A lysine on one of the target's helices lies at the heart of this site, with a tyrosine, a glutamate and two isoleucines of the starting nanobody gathered around it. The target is a cytidine deaminase from Bacteroidota, possibly a single domain of it. All structures and effects on binding described here are inferred by computation, not observed.

Target sequence: MKKTNFKFEYEVYDSIDELNEQDAKLIEKARKVTKLAYAPYSHFHVGAAAILSNGKIITGTNQENASYPVTICAERSLLSAASSLYPNASVQTMAISYHNQVENASSLKPISPCGMCRQSIMEYEVRANSPIRIILSGIDGKIFIINTIKHLLPLSFTSADLK

Starting nanobody: QVQLQESGGGLVQAGSSLRLACAATGSISSLDIMGWYRQAPGKQRGMVAIITRRGSTLYADSVKGRFTISRDNAKNTVYLQMNSLKPEDTATYYCHAEQYEGGYTVGEFEEYWGQGTQVTVSS

Predicted complex (target, then binder):
Amino acid sequence: MKKTNFKFEYEVYDSIDELNEQDAKLIEKARKVTKLAYAPYSHFHVGAAAILSNGKIITGTNQENASYPVTICAERSLLSAASSLYPNASVQTMAISYHNQVENASSLKPISPCGMCRQSIMEYEVRANSPIRIILSGIDGKIFIINTIKHLLPLSFTSADLK
Amino acid sequence: QVQLQESGGGLVQAGSSLRLACAATGSISSLDIMGWYRQAPGKQRGMVAIITRRGSTLYADSVKGRFTISRDNAKNTVYLQMNSLKPEDTATYYCHAEQYEGGYTVGEFEEYWGQGTQVTVSS
Repeated sequence: MKKTNFKFEYEVYDSIDELNEQDAKLIEKARKVTKLAYAPYSHFHVGAAAILSNGKIITGTNQENASYPVTICAERSLLSAASSLYPNASVQTMAISYHNQVENASSLKPISPCGMCRQSIMEYEVRANSPIRIILSGIDGKIFIINTIKHLLPLSFTSADLK
Repeated sequence: QVQLQESGGGLVQAGSSLRLACAATGSISSLDIMGWYRQAPGKQRGMVAIITRRGSTLYADSVKGRFTISRDNAKNTVYLQMNSLKPEDTATYYCHAEQYEGGYTVGEFEEYWGQGTQVTVSS
């Protein structure tokens, strides 16, 4: 039996003021669009914003369903829109934010995409043969930047495994 | 095309109040988000407050408790009530609006900016 390791680095910022202008605008957009999410069941509003290789900015929000498996997360709604509108463009950077509207709940700590959203983002990295930088933040507070979804989905399943 | 016109800026003493207004005109189908940004000399333009069509709001920390954003959807007008003004609030204030394709879904959006109105707060 042999043990091996998977390690990665990610960036931590104390506030939006520490980011470069483009990244700051992108996370600000993600924070704003949380107000457009449809989350009557969880009250957990998620917003995403991405800049594409063609310079366009595309947004997404979670769209909940009473049958929870039908729910579409912000990241997947964004990727679907981007693919439909700009099939030849790649996603360069995706910012993800949330606002938990439960009384006294905190929205200051970054959270990561769910497993289904990680797999969905991985497909878009593979299709483009290009990493997607991921900016994670709540409505305010600390910001994480992860340079590729591969860091959040080690030993992932991709189209290469179907050959 | 949407056009935004700001009004209500001016010179006031610290501790005073001002009310900014911004009227939207033109081919208005739905303005999902309206709000205010400000830019002081030598600084980047920053968000002050936004409000959605349904009334959800977001404020910059520096203005929470002092500024109140409101919106009249029938008049396509957004207001910013600025109380307890400080010299640090001195800036050009820009009205901003966003319209999303389909109005109810995510994806592409269009954004519109006003010309700006000056607010100067003297000590």

Numbering runs sequentially along each chain and follows no antibody scheme. The central lysine is K32, flanked on its helix by K29, K35 and L36. The nanobody's CDR1, CDR2 and framework meet this helix, while CDR3 also reaches the target strand running from I57 to T61. Mutations are always in the nanobody, and each variant is compared with the baseline, the best design up to that point.

S56W/E108W/F109I is far less likely to bind, by the model, than the starting design. In CDR3, E108 hydrogen-bonds to target Y86, and F109 rests against target K29, I57 and T59. In CDR2, S56 only grazes target K35. The variant cannot be placed reliably, perhaps because it trades away both a polar contact and a broad ring while adding bulk.

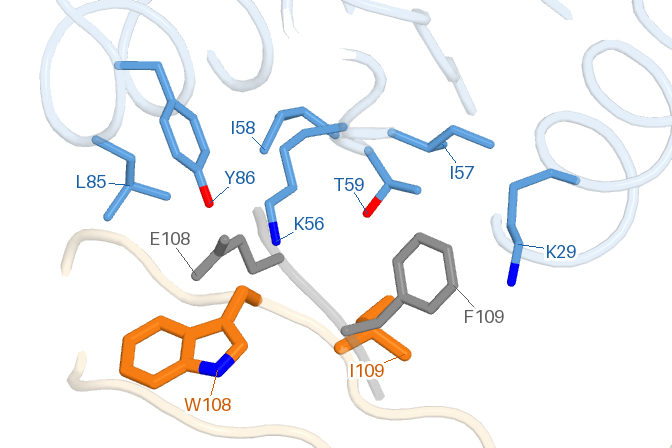
F109I and E108W near target K29, I57, T59 and Y86, overlaid on the earlier pose, with old side chains gray, new ones orange and target residues blue. The close-ups each come from a single predicted structure, whose polar contacts are dashed; the text follows the consensus of the predictions, so the two can differ.

E98L/Y100N underperforms badly in silico. In CDR3, E98 forms salt bridges with target K29 and K32, while Y100 hydrogen-bonds to K29 and lies against L36 and T59. Leucine has no charge to offer the lysines, and asparagine lacks tyrosine's reach, which may explain why no dependable pose emerges.

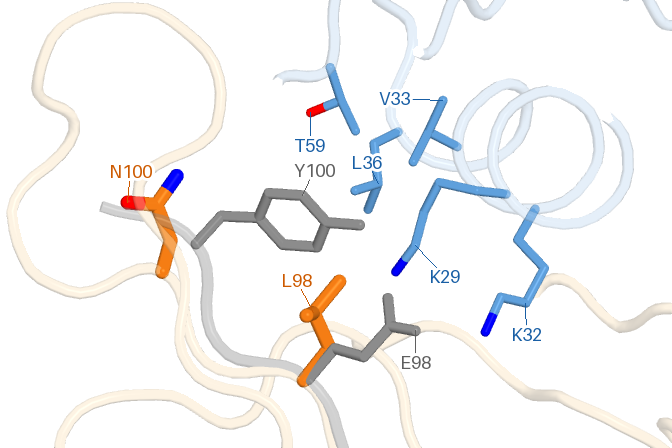
Y100N and E98L, overlaid on the earlier pose, with target K29, K32, L36 and T59.

Y100L/F109I is a much poorer predicted binder. Both aromatic rings beside target K29 and T59 become smaller aliphatic groups, and the position of the nanobody becomes uncertain. Greasy side chains alone apparently do not replace the flat rings and the tyrosine hydroxyl.

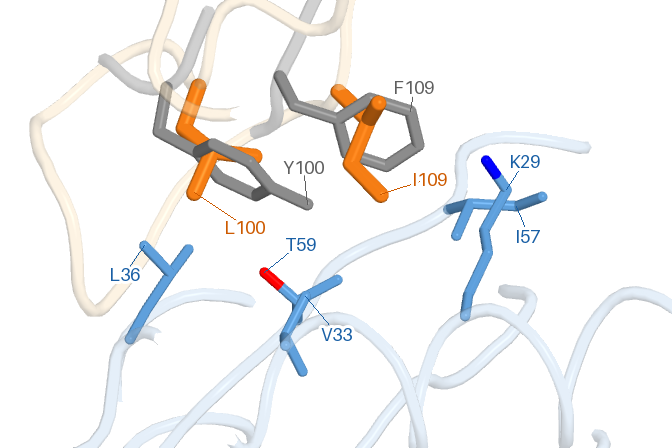
F109I and Y100L beside target K29, L36, I57 and T59.

With V106K/E108L/F109I, binding is far less likely, by the model, and no clear pose remains. A long, charged lysine replaces the compact valine that touches target G60 and S77. Leucine at 108 cannot keep the hydrogen bond to target Y86, and the F109 ring is gone as well. Any of these could be responsible.

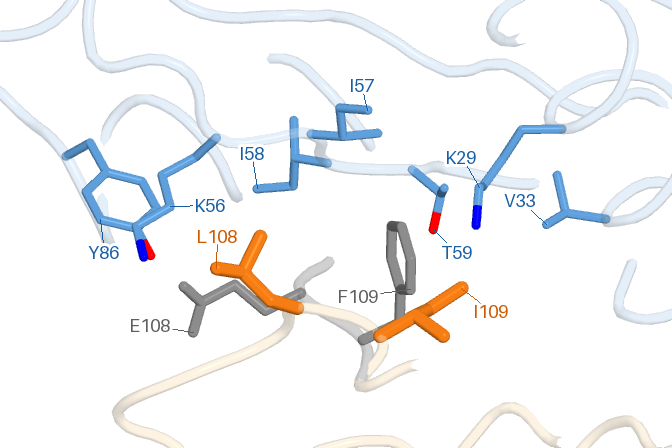
E108L and F109I with target K29, I57, T59 and Y86.

D32E/I50P/T57D underperforms in silico. The nanobody's D32, in CDR1, only brushes target L36, but in CDR2, I50 sits against target K32 and T57 makes a backbone hydrogen bond to K35. The variant has no settled placement. One possibility is that proline, which lacks a backbone NH, distorts the base of CDR2.

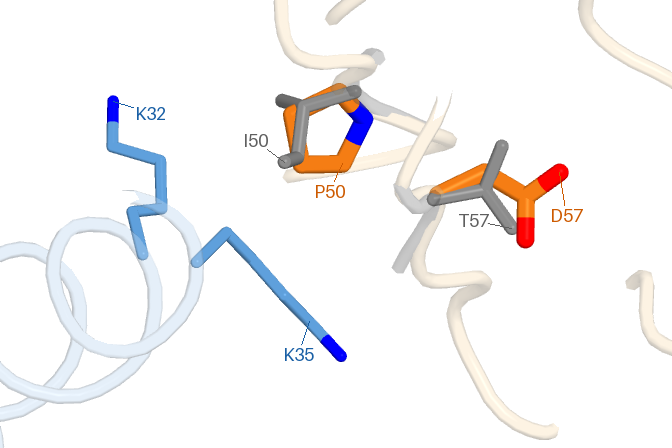
I50P and T57D, overlaid on the earlier pose, near target K32 and K35.

I33L/L58A/G107R makes a far poorer predicted binder, with no trustworthy pose. I33 in CDR1 contacts target K32 and L36, L58 in CDR2 contacts K35 and I139, and G107 pairs its backbone with target T59. Arginine may crowd that close pairing, while alanine gives up most of the leucine's nonpolar surface.

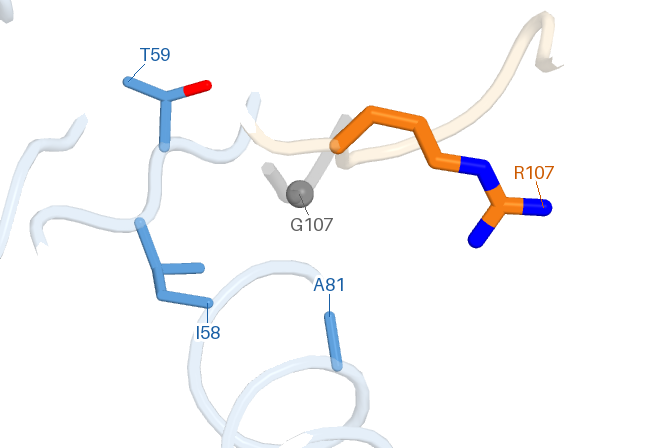
G107R beside target I58, T59 and A81.

S30N/E101L outperforms the starting design in silico and becomes the baseline. Neither position 30 in CDR1 nor 101 in CDR3 holds a lasting contact with the target, before or after, so the contacts do not explain the gain.

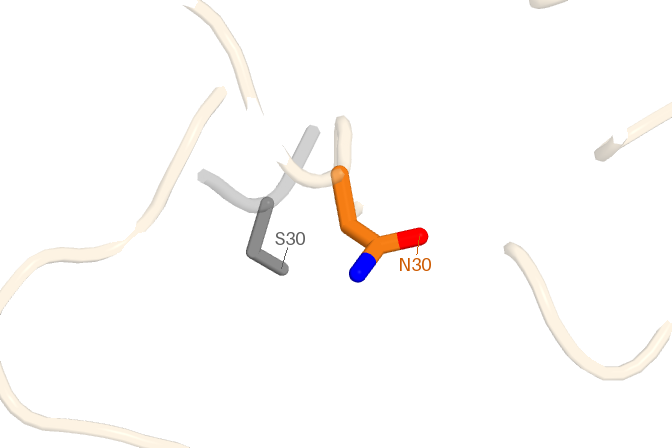
S30N, with no target residue near enough to be drawn.

T105G/V106I/E110D is much more likely to bind, by the model, and is carried forward. T105 pairs its backbone with target T61 and touches Q63, whereas G105 makes a backbone hydrogen bond to T59. Residue 106 keeps target S77 and exchanges A81 for Q63, and residue 110 stays out of contact. Elsewhere, the nanobody's Y104 gains a contact with target Y38, and its D32 settles against L36. Glycine's flexibility may let CDR3 seat itself better along the strand, though the three mutations are not separated.

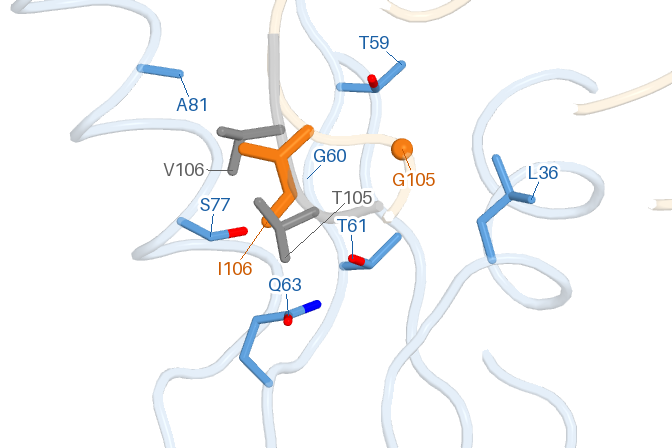
V106I and T105G among target T59, T61, Q63, S77 and A81.

I33Q/F109Q underperforms the new baseline by a wide margin in silico, and the model cannot place it with any certainty. Polar amides replace the side chains that cover target K32 and L36 on one side and K29, I57 and T59 on the other. These patches, which include the lysines' hydrocarbon stems, probably prefer nonpolar partners.

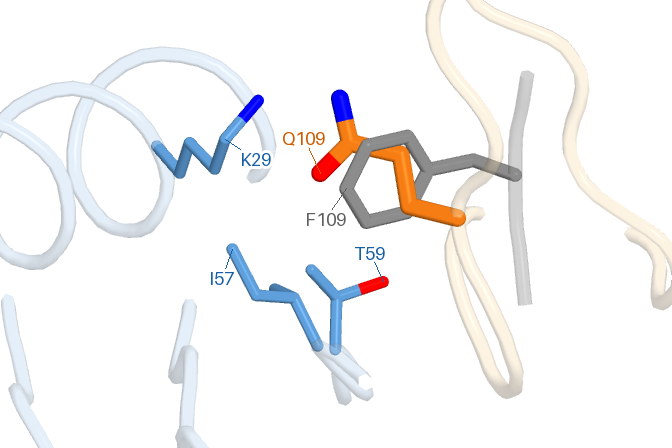
F109Q next to target K29, I57 and T59.

T52P/Y104F/F109L is a much poorer predicted binder. F104 retains the tyrosine's contacts with target Y38, T61 and Q63. L109 also keeps its predecessor's neighbors and adds a backbone bond to target I57, while E108 gains a salt bridge with target K56. In CDR2, however, P52 loses target L36, and S56, T57 and L58 all let go of K35. The loosened CDR2 plausibly outweighs the gains in CDR3.

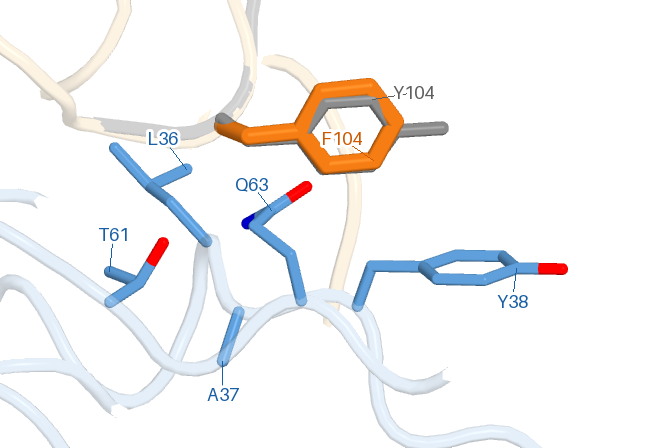
Y104F with target Y38, T61 and Q63.

For E98D/I106F/G107P, the model finds binding far less likely and offers no reliable pose. Aspartate keeps the charge but may fall short of target K29 and K32. Phenylalanine adds bulk near target Q63 and S77, and proline removes the NH that G107 can offer to target T59.

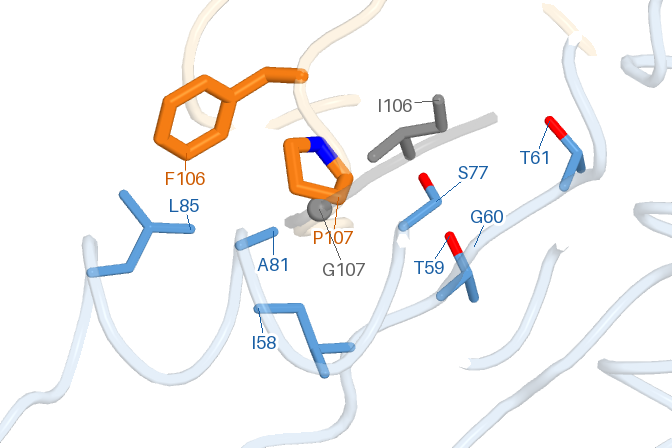
G107P and I106F near target T59, G60, S77 and A81.

Y104W/G107V underperforms heavily in silico. Tryptophan loses the tyrosine's hold on target Y38 and T61 and only skims Q63. V107 keeps the backbone pairing with T59 and adds contacts with target I58, A81 and L85. Yet the nanobody's D32 leaves L36, and its H96 and Y100 lose hydrogen bonds to target K32 and K29, respectively. The extra bulk may push the loop out of position.

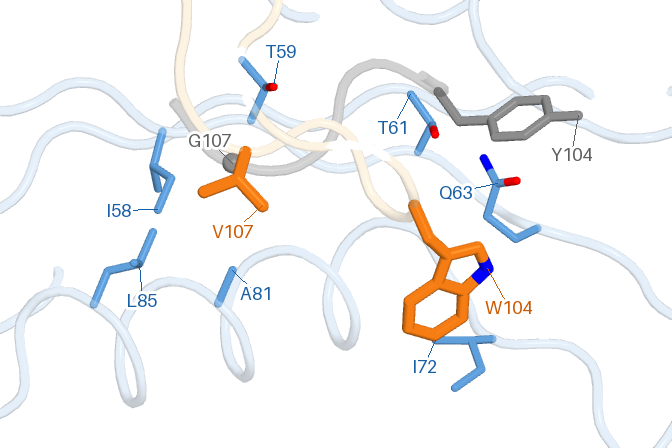
G107V and Y104W with target I58, T59, T61, Q63, A81 and L85.

L58Y/Y104R/F109M is far less likely to bind, by the model. R104 preserves the tyrosine's contacts and adds a hydrogen bond to the backbone of target A37, while M109 gives up target T59 and gains a backbone bond to I57. Y58 keeps target K35 but loses K32 and I139, and nearby S56 and T57 release K35. Despite new contacts elsewhere, a weakened CDR2 grip again accompanies a large drop.

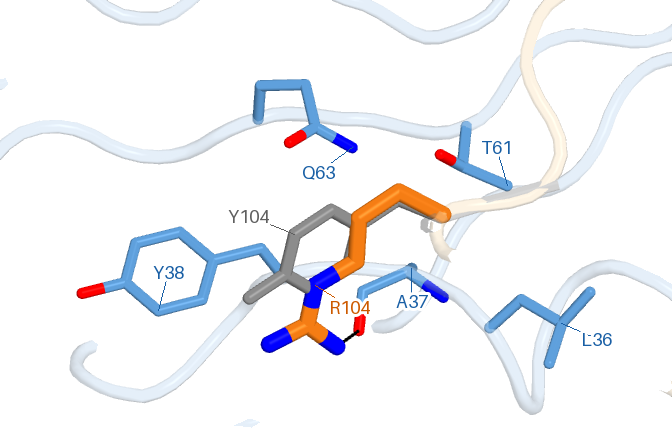
Y104R beside target A37, Y38, T61 and Q63.

Q99R/G103N/I106V is a better predicted binder and takes over as the baseline. Positions 99 and 103 in CDR3 have no persistent target contact in either form. The restored V106 keeps target S77 and drops Q63. At target K32, framework M47 moves in as I33 and H96 lose contact. These shifts do not clearly account for the improvement, but they suggest that isoleucine at 106 is not essential to the earlier gain.

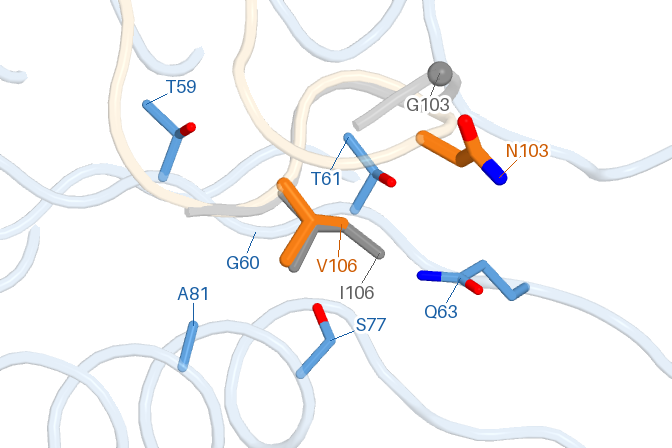
I106V and G103N, with target T59, Q63, S77 and A81.

L58I/E108P underperforms in silico. L58 spans target R31, K32, K35 and I139, whereas isoleucine, which branches closer to the backbone, reaches only K35. P108 keeps target L85 and picks up I58 but loses Y86 and its hydrogen bond. A few contacts appear elsewhere, but framework Y37 leaves target E28 and M47 leaves K32. Side-chain shape at 58, the polar contact at 108, or both may matter.

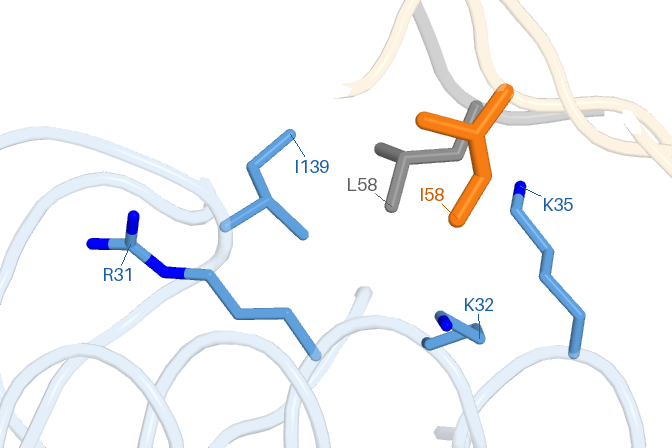
L58I with target R31, K32, K35 and I139.

I50W/E98Y/F109W gives a far poorer predicted binder whose placement is unresolved. Large aromatics now occupy three positions facing target K29 and K32, and the salt-bridging carboxylate of E98 is gone. Crowding and the missing charge are both plausible causes.

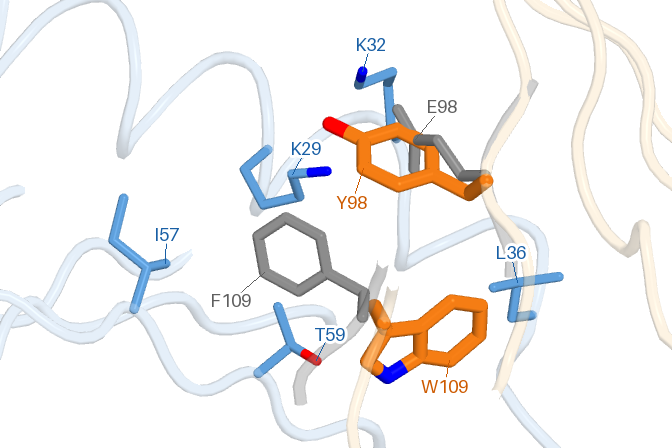
F109W and E98Y, overlaid on the earlier pose, near target K29, K32, I57 and T59.

S56W/V106Y is much less likely to bind, by the model. W56 keeps target K35 and reaches target H99, while Y106 leaves S77 for G60 and Q63. Meanwhile, T57 and Y100 lose their hydrogen bonds to target K35 and K29, and M47 loses K32. The larger rings seem to find new neighbors at the expense of the fit along the helix.

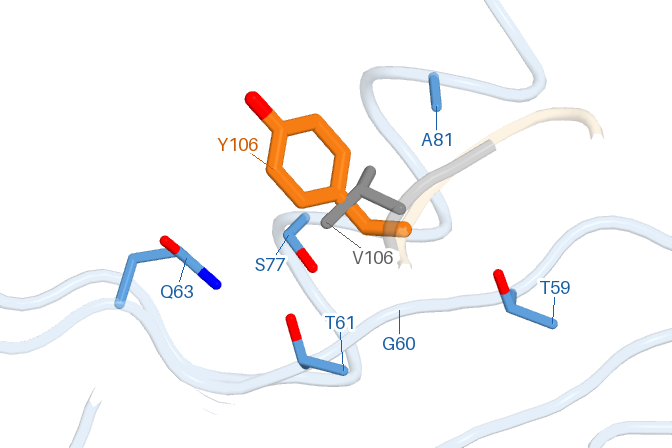
V106Y among target G60, Q63 and S77.

The best design overall is the baseline reached with Q99R/G103N/I106V. It differs from the start by S30N/Q99R/E101L/G103N/T105G/E110D, has a confidently modelled interface, and is a far better predicted binder.

Final nanobody: QVQLQESGGGLVQAGSSLRLACAATGSISNLDIMGWYRQAPGKQRGMVAIITRRGSTLYADSVKGRFTISRDNAKNTVYLQMNSLKPEDTATYYCHAERYLGNYGVGEFDEYWGQGTQVTVSS

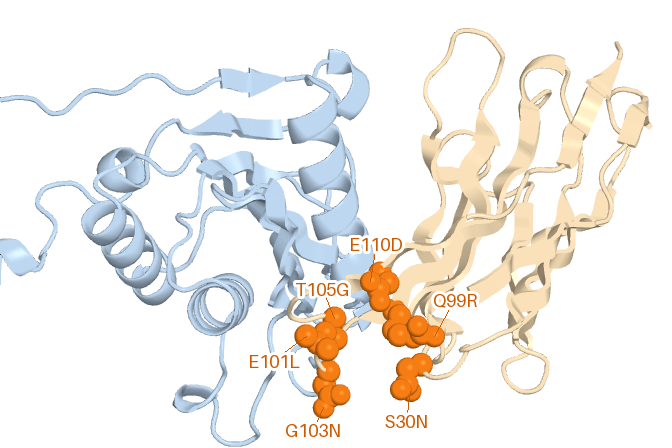
The whole final complex, with the target pale blue, the nanobody pale orange and side chains that differ from the start as orange spheres.

The predictions favor a binder that meets the helix lysines with both polar tips and nonpolar surface. E98 bridges target K29 and K32, E111 adds a salt bridge to K29, and Y37 and Y100 supply hydrogen bonds to K32 and K29, respectively. Medium-sized nonpolar residues, I33, M47, I50 and L58, cover target K32, L36 and I139, while T52, S56 and T57 hold K35.

Along the target strand, the model prefers a close-lying CDR3, with glycines at 105 and 107 bonding to T59 and a compact valine at 106 against S77. Around them, it favors Y104 against target Y38 and Q63, E108 bonded to Y86, and F109 over K29, I57 and T59. Every variant that replaces F109 ranks far lower, although all carry other mutations, so these preferences describe combinations more firmly than single residues.

The predictions argue against adding large side chains or prolines at contact positions, removing the charge at 98, and gaining CDR3 contacts while CDR2 slips from K35. The favored changes lie mostly at positions without direct target contact and leave the side chains facing the helix intact.